# A nanobody against bacterial nucleoside 2-deoxyribosyltransferase

The nanobody covered a mostly helical surface of bacterial nucleoside 2-deoxyribosyltransferase, where small alanines and glycines lay among aromatic and acidic side chains. All structures were modeled, so every effect on binding described here is a prediction, not a measurement.

Target sequence: MKLYFAGPLFTTPERDWNAEVTAALRAAGHEVFLPQEQEPGQDGAGIFATDVGGIDWADGLVAIVDGADPDAGTCWEVGYTFGLKKWIVLVRTDMRALAGLAGDYNPMLSEAATIRIDVPAASTVQVIAMILGGLARIEAGSA

Starting nanobody: DVQLQASGGGSVQAGGSLRLSCVASQNLDNFVEMGWYRQVPGSQRERVALIGIRYPSYAGSVEGRFTISRDNAKNSIYLQMNNLKPEDSAVYYCRALGTTTYWGQGTQVTVSS

This is the structural model for those sequences.
């Protein structure tokens, strides 16, 4: 499937992790728009046009919603994708969910999702497997 | 592989108009976006106009004068360039963003005073 990868890309670990997950999804045969590959060298208007183009091109969105407050750009992209009637896979790996410090995310995110992958502190391999399983369910029409 | 064929360049006096065309070898919905970039010798290519499946975007220097459009039936994008200025003189390149970036051959636009 064609997918847009949404998530924070502000730190080296975030960008490295996003690239690792994207590479695995591509190896499994998915086409992935990864914003950090296309945004460098663009101004704000160019970034917006290209990222909106990515969501319009995609069949759906995979969103990383880790953090105390999920990234504002990611939240906007979830909302836009929902308005287009496209599938949304929400992913939470944030270990703070284990401590009971974070329940469900804001209802605007959790209720927009087709699939919620809530795997606090899961390994990258486990997260990839869960995303691939979710995408397979969507392709089969069972989600 | 992706082939992009640009055409419609030429010479025109300032205030004139030109229309560039770019034909892709694939359905345009296979691309995240297409667009036009331009380059003056000794400079980097600069964004002129982009178009995704739904929305166009323009560089500030061309907004209101240039219009980008797409025709899925012809696998083509177009750039209507009105009120041309000498500073619009450049080689114009068609670009498509798919799995990677694809570039067409340049087409020269020359605007004389």
């Amino acid at each position: 499937m064609k997918l847009y990868f949404a998530g924070p890309l502000f730190t080296t670990p975030e960008r490295d992790w996003n690239a690792e997950v994207t590479a695995a999804l591509r190896a499994a045969g998915h086409e992935v728009f990864l914003p950090q590959e296309q945004e460098p060298g663009q101004d704000g208007a160019g970034i917006f046009a290209t990222d909106v183009g990515g969501i319009d091109w995609a069949d759906g969105l995979v969103a990383i919603v880790d953090g105390a407050d999920p990234d504002a750009g990611t939240c906007w992209e979830v909302g836009y994708t929902f308005g287009l009637k496209k599938w949304i896979v929400l992913v939470r790996t944030d270990m703070r969910a284990l401590a009971g410090l974070a329940g469900d995310y804001n209802p605007m995110l959790s209720e927009a999702a087709t699939i919620r992958i809530d795997v606090p502190a899961a390994s990258t391999v486990q997260v990839i497997a869960m995303i691939l399983g979710g995408l397979a369910r969507i392709e089969a029409g069972s989600a | 592989d992706v082939q992009l064929q640009a055409s419609g360049g030429g010479s025109v006096q300032a205030g004139g108009s030109l229309r560039l065309s770019c034909v892709a070898s694939q359905n345009l919905d296979n691309f995240v976006e297409m667009g036009w970039y331009r380059q003056v010798p000794g400079s980097q290519r600069e964004r002129v106009a982009l178009i995704g499946i739904r929305y166009p975007s323009y560089a500030g220097s061309v907004e209101g004068r240039f219009t980008i459009s797409r025709d899925n039936a012809k696998n083509s994008i177009y750039l209507q360039m009105n009120n041309l200025k000498p500073e619009d003189s450049a080689v114009y390149y068609c670009r498509a963003l798919g799995t990677t970036t694809y570039w067409g051959q340049g087409t020269q636009v020359t605007v004389s005073s």

Numbering is sequential along each chain, not by an antibody scheme. At the start, binder V32 in CDR1 rested on target F33, G53 and W57, and binder E33 hydrogen-bonded to target T50. In CDR2, I53 lay against target D56 and W57, R54 against D56, and Y55 against V52. Framework R47 formed a salt bridge with target D43, and CDR3 L97 met target Q38.

All substitutions were in the binder. Each variant was built on and compared with the parent sequence, the best design up to that point.

## V32Y

V32Y was a far poorer predicted binder and was dropped. Valine had fitted against target F33, G53 and W57, whereas tyrosine yielded no reliable pose. The ring may have been too bulky among the binder residues then surrounding it.

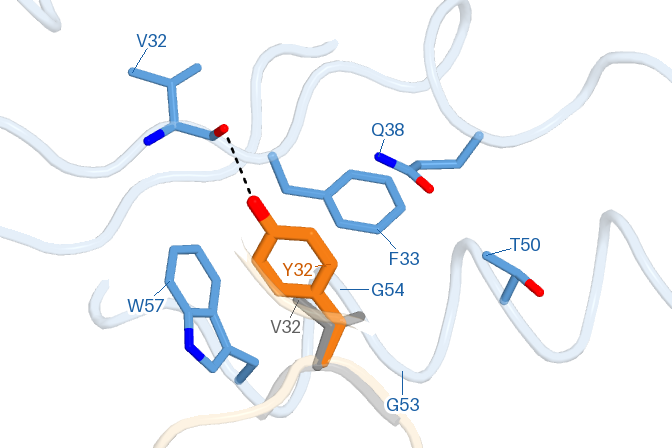
V32Y near target F33, G53 and W57, with the old side chain gray, the new one orange and target residues blue. The close-ups each come from a single predicted structure, whose polar contacts are dashed; the description keeps to bonds found in a majority of the models.

## F31I + R54H

F31I + R54H ranked far worse and was discarded. Binder F31 had only grazed target W57, while R54 lay against the oppositely charged target D56. The variant could not be placed with confidence, and either substitution could have been responsible.

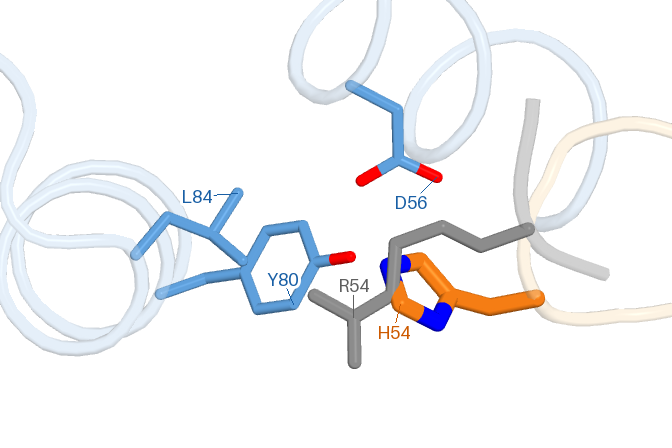
R54H with target D56, Y80 and L84.

## D29S + N30S

With D29S + N30S, predicted binding was much weaker, so the parent stayed. Both positions still brushed target W57, but position 29 no longer reached target K2, and binder I53 lost its packing on W57. A change in CDR1 shape was one possible cause.

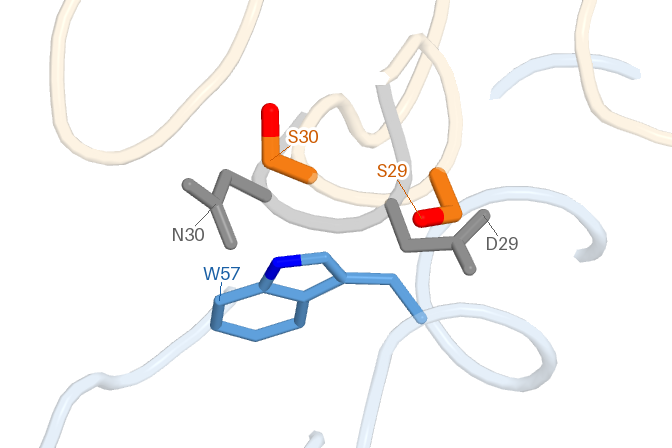
D29S + N30S beside target W57.

## F31Y + S57H

F31Y + S57H underperformed badly in silico and was not kept. Position 31 remained at the edge of target W57. Binder H57 pressed on target F48 and A49, where serine had only skimmed A45 and A49, so the added contact did not explain the decline.

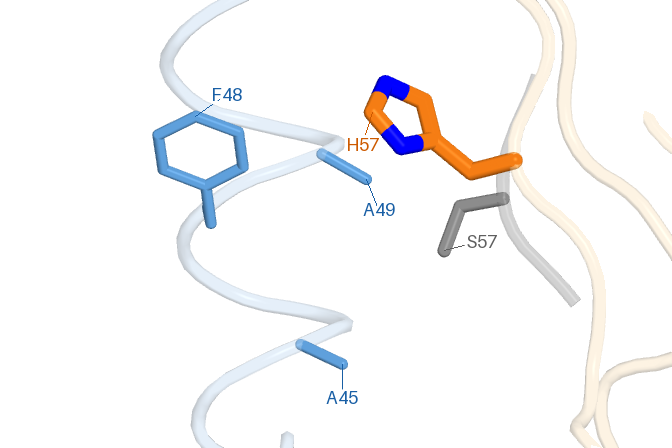
S57H with target A45, F48 and A49.

## L50I

L50I ranked better and became the parent sequence. Leucine had loosely touched target Q42, A49 and T50, while isoleucine settled on A49. Binder Y55 shifted from target V52 to F48 and A49, and binder I53 left target W57. Branching nearer the backbone probably suited the shallow surface at this alanine.

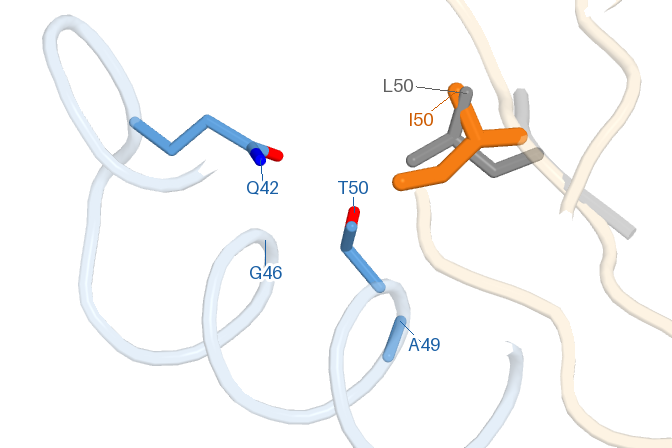
L50I with target Q42, G46, A49 and T50.

## E33V

E33V was a better predicted binder and was carried forward. It gave up the hydrogen bond to target T50, leaving valine in light contact with A49, T50 and G53. Binder Y55 regained target V52, and R47 gained packing on target G46. The hydrogen bond may not have repaid the cost of partly burying a charge on this uncharged patch.

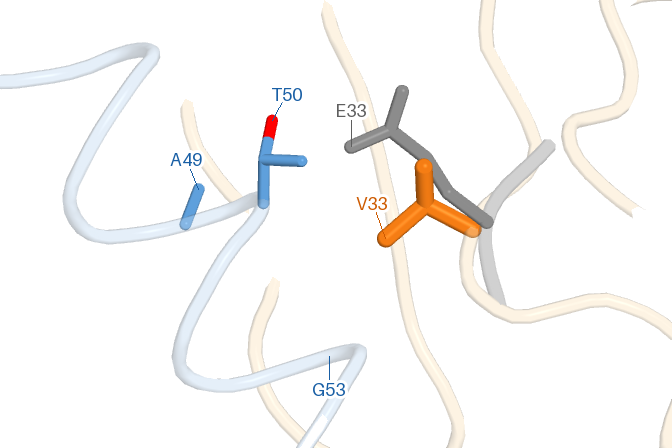
E33V with target A49, T50 and G53.

## V32Y + I53A

V32Y + I53A outperformed the parent in silico and replaced it. Binder Y32 retained target F33 and W57 and reached Q38 instead of G53, while A53 still met target D56. Binder L97 lost target Q38, and R47 lost G46. Since tyrosine had fared badly in the starting sequence, I53A or the earlier substitutions at 33 and 50 may have made room for it.

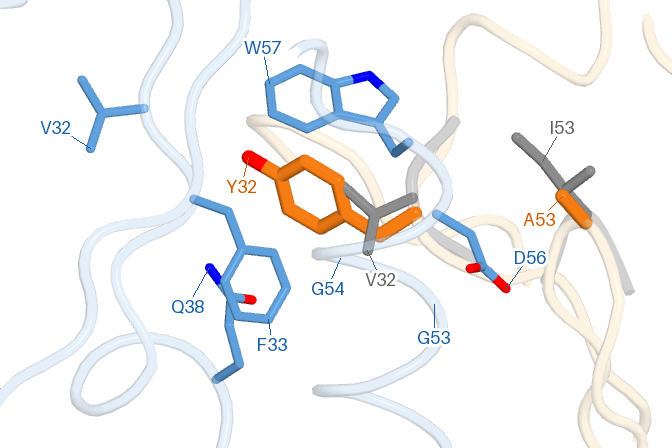
V32Y + I53A with target F33, Q38, G53, D56 and W57.

## I50S + Y55S

Predicted binding was far weaker for I50S + Y55S, which was set aside. Binder S50 scarcely reached target A49, and S55 lost tyrosine's hold on F48, A49 and V52. New packing of binder R47 on target A45 and G46 did not compensate. Lost hydrophobic coverage was the likely cause, though the two shares could not be separated.

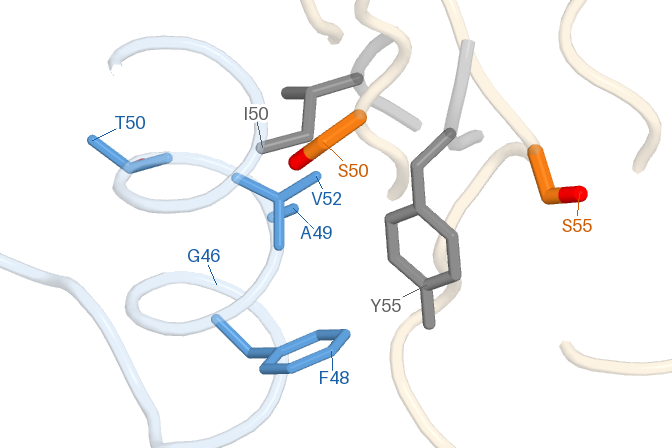
I50S + Y55S with target F48, A49, T50 and V52.

## N30R

N30R ranked about level with the parent, which was retained. Arginine, like asparagine, only brushed target W57, suggesting that this peripheral position could accept a longer, charged side chain without benefit.

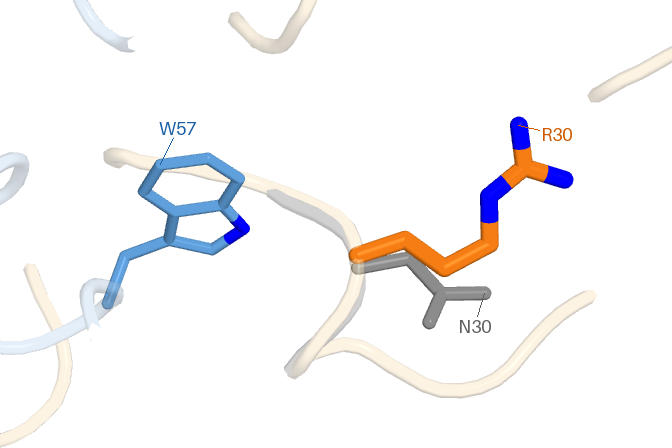
N30R beside target W57.

## R54Y + S57G

R54Y + S57G left predicted binding essentially unchanged and was not adopted. Binder Y54 still lay on target D56 but lacked arginine's salt bridge to it and its contact with L84. Binder G57 grazed target A49, and R47 regained G46. The D56 salt bridge thus appeared dispensable, at least in this pairing.

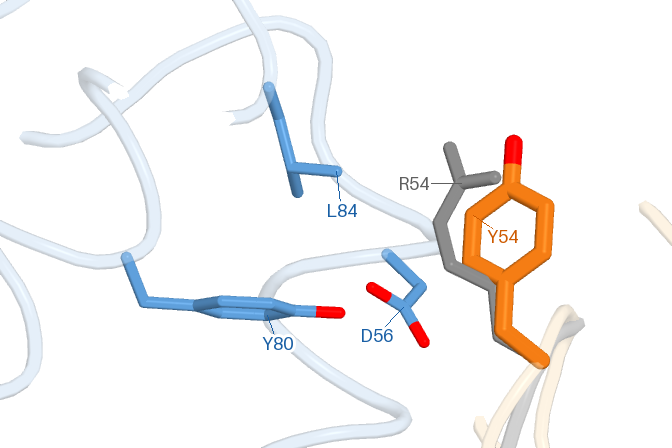
R54Y with target D56, Y80 and L84.

## Y32V

The reversion Y32V ranked worse, so tyrosine stayed. Valine contacted target F33, G53, G54 and W57 but not Q38. Binder L97 recovered Q38 and binder S57 hydrogen-bonded to the backbone of target A45, without making up the difference. This single substitution showed that tyrosine was favored in this background, perhaps because its ring spanned both aromatics and Q38.

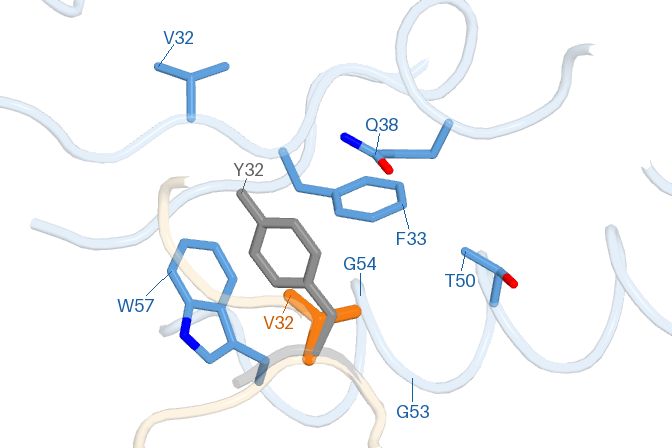
Y32V with target F33, Q38, G53, G54 and W57.

## P56A + T99S

Predicted binding was stronger with P56A + T99S, which became the parent sequence. Neither position made a lasting target contact before or after. Binder L97 returned to target Q38, while A53 left target D56. The benefit may have come through loop adjustment, but the contacts did not establish a cause or single out either substitution.

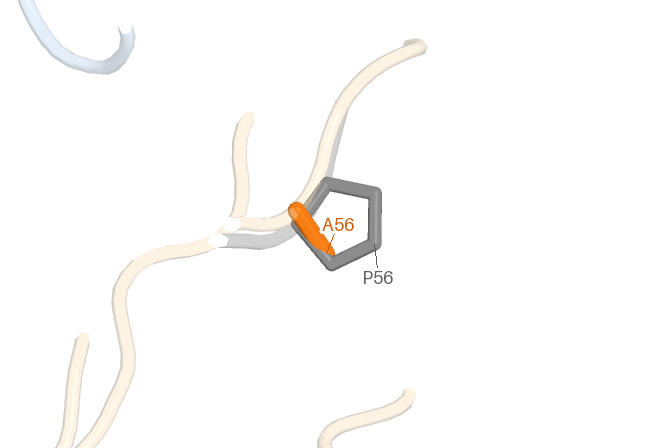
P56A, with no target residue near enough to be drawn.

## R54H + S57R

R54H + S57R was a much poorer predicted binder and was rejected. Binder H54 stayed against target D56 but lost the backbone hydrogen bond to it and the contact with L84. Binder R57 only skimmed target F48, and Y32 gained G54. Since R54Y + S57G had been tolerated, histidine itself or bulk at binder position 57 was a likelier cause than simply losing arginine.

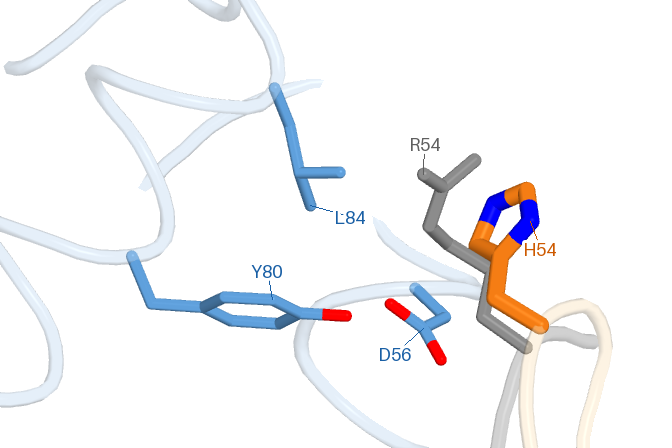
R54H with target D56, Y80 and L84.

## D29L + Y32V

D29L + Y32V underperformed in silico, leaving the parent in place. Leucine brushed target K2 and W57 as aspartate had. Position 32 again traded target Q38 for G53, and binder R47 picked up G46. The decline was consistent with Y32V alone, so the effect of D29L remained unclear.

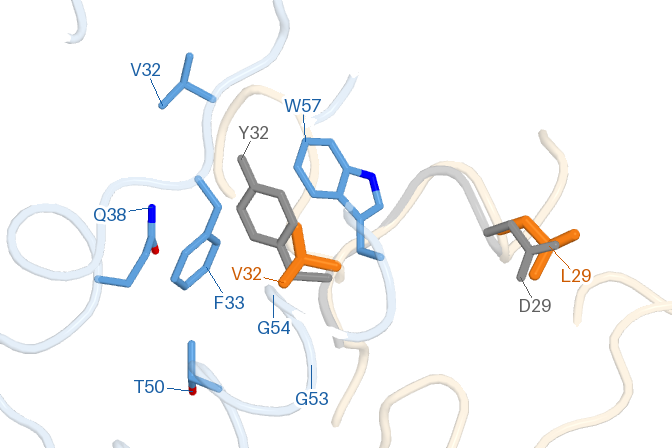
D29L + Y32V with target F33, Q38, G53 and W57.

## D29Y + F31E

D29Y + F31E ranked far worse and was discarded. Binder D29 had lightly touched target K2 and W57, and F31 had grazed W57, but the variant gave no dependable pose. Swapping an aromatic ring for a charge may have unsettled CDR1, although D29Y could also have contributed.

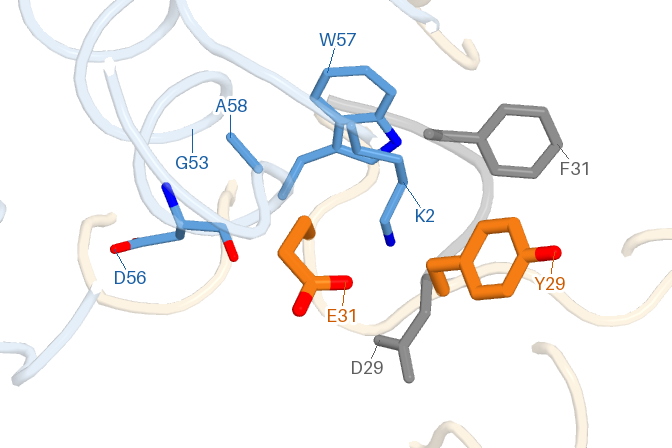
D29Y + F31E laid onto the earlier design's pose, with target K2, D56 and W57.

## V33Q + L97P

V33Q + L97P made predicted binding much weaker and was not kept. Binder Q33 restored a hydrogen bond to target T50, and Y32 formed one to Q38, but P97 lost leucine's packing on Q38. Proline may have distorted CDR3, or glutamine may have fitted poorly, as glutamate apparently had.

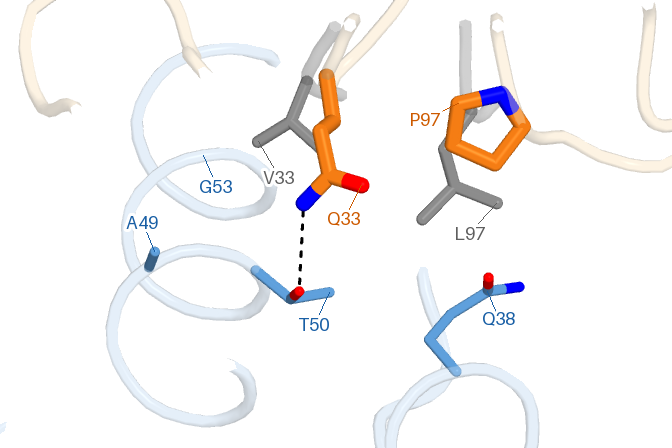
V33Q + L97P with target Q38, A49, T50 and G53.

## F31M + Y32N

F31M + Y32N fell far below the parent in silico and was dropped. It removed both the ring that bordered target W57 and the one that covered F33, Q38 and W57, and no trustworthy pose emerged. Lost aromatic packing was a plausible cause, but neither substitution was tested alone.

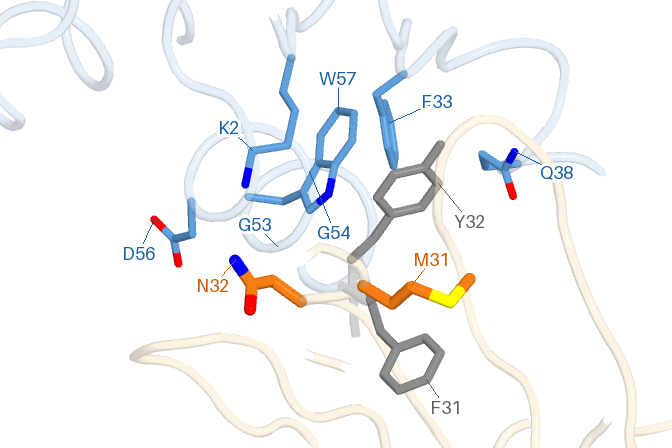
F31M + Y32N with target F33, Q38 and W57.

## What the target wants

The best design carried V32Y + E33V + L50I + I53A + P56A + T99S. It ranked far better than the starting nanobody, and its interface was predicted with confidence.

Final nanobody: DVQLQASGGGSVQAGGSLRLSCVASQNLDNFYVMGWYRQVPGSQRERVAIIGARYASYAGSVEGRFTISRDNAKNSIYLQMNNLKPEDSAVYYCRALGSTTYWGQGTQVTVSS

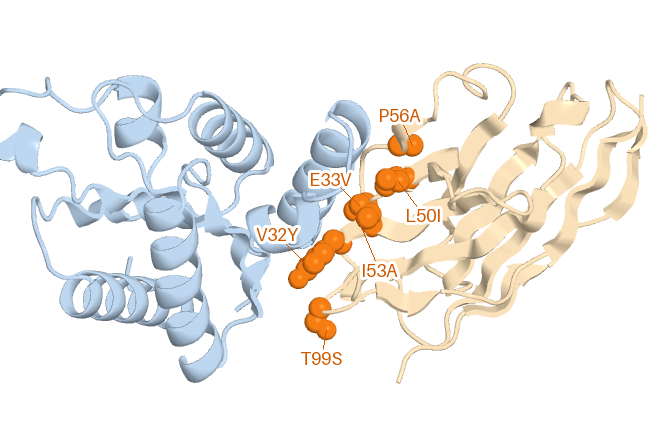
The final complex, with the target pale blue, the binder pale orange and side chains that differ from the start as orange spheres.

The predictions favored aromatic and compact nonpolar side chains at the center of the interface. Binder Y32 covered target F33, Q38 and W57, but was favored only alongside V33, I50 and A53. Binder I50 and Y55 covered target A49, with Y55 extending to F48 and V52. At binder position 33, valine was preferred to a glutamate bonded to target T50.

Around this center, binder R47 paired with target D43, although it was never varied, and L97 rested on target Q38. Binder R54 met target D56 and L84, and tyrosine was tolerated there together with S57G.

The predictions argued against serines at binder positions 50 and 55, replacing F31 or D29, histidine at 54, large side chains at 57 and proline at 97. All these cautions came from paired substitutions, so none was established individually. Extra contacts or hydrogen bonds did not by themselves signal stronger predicted binding.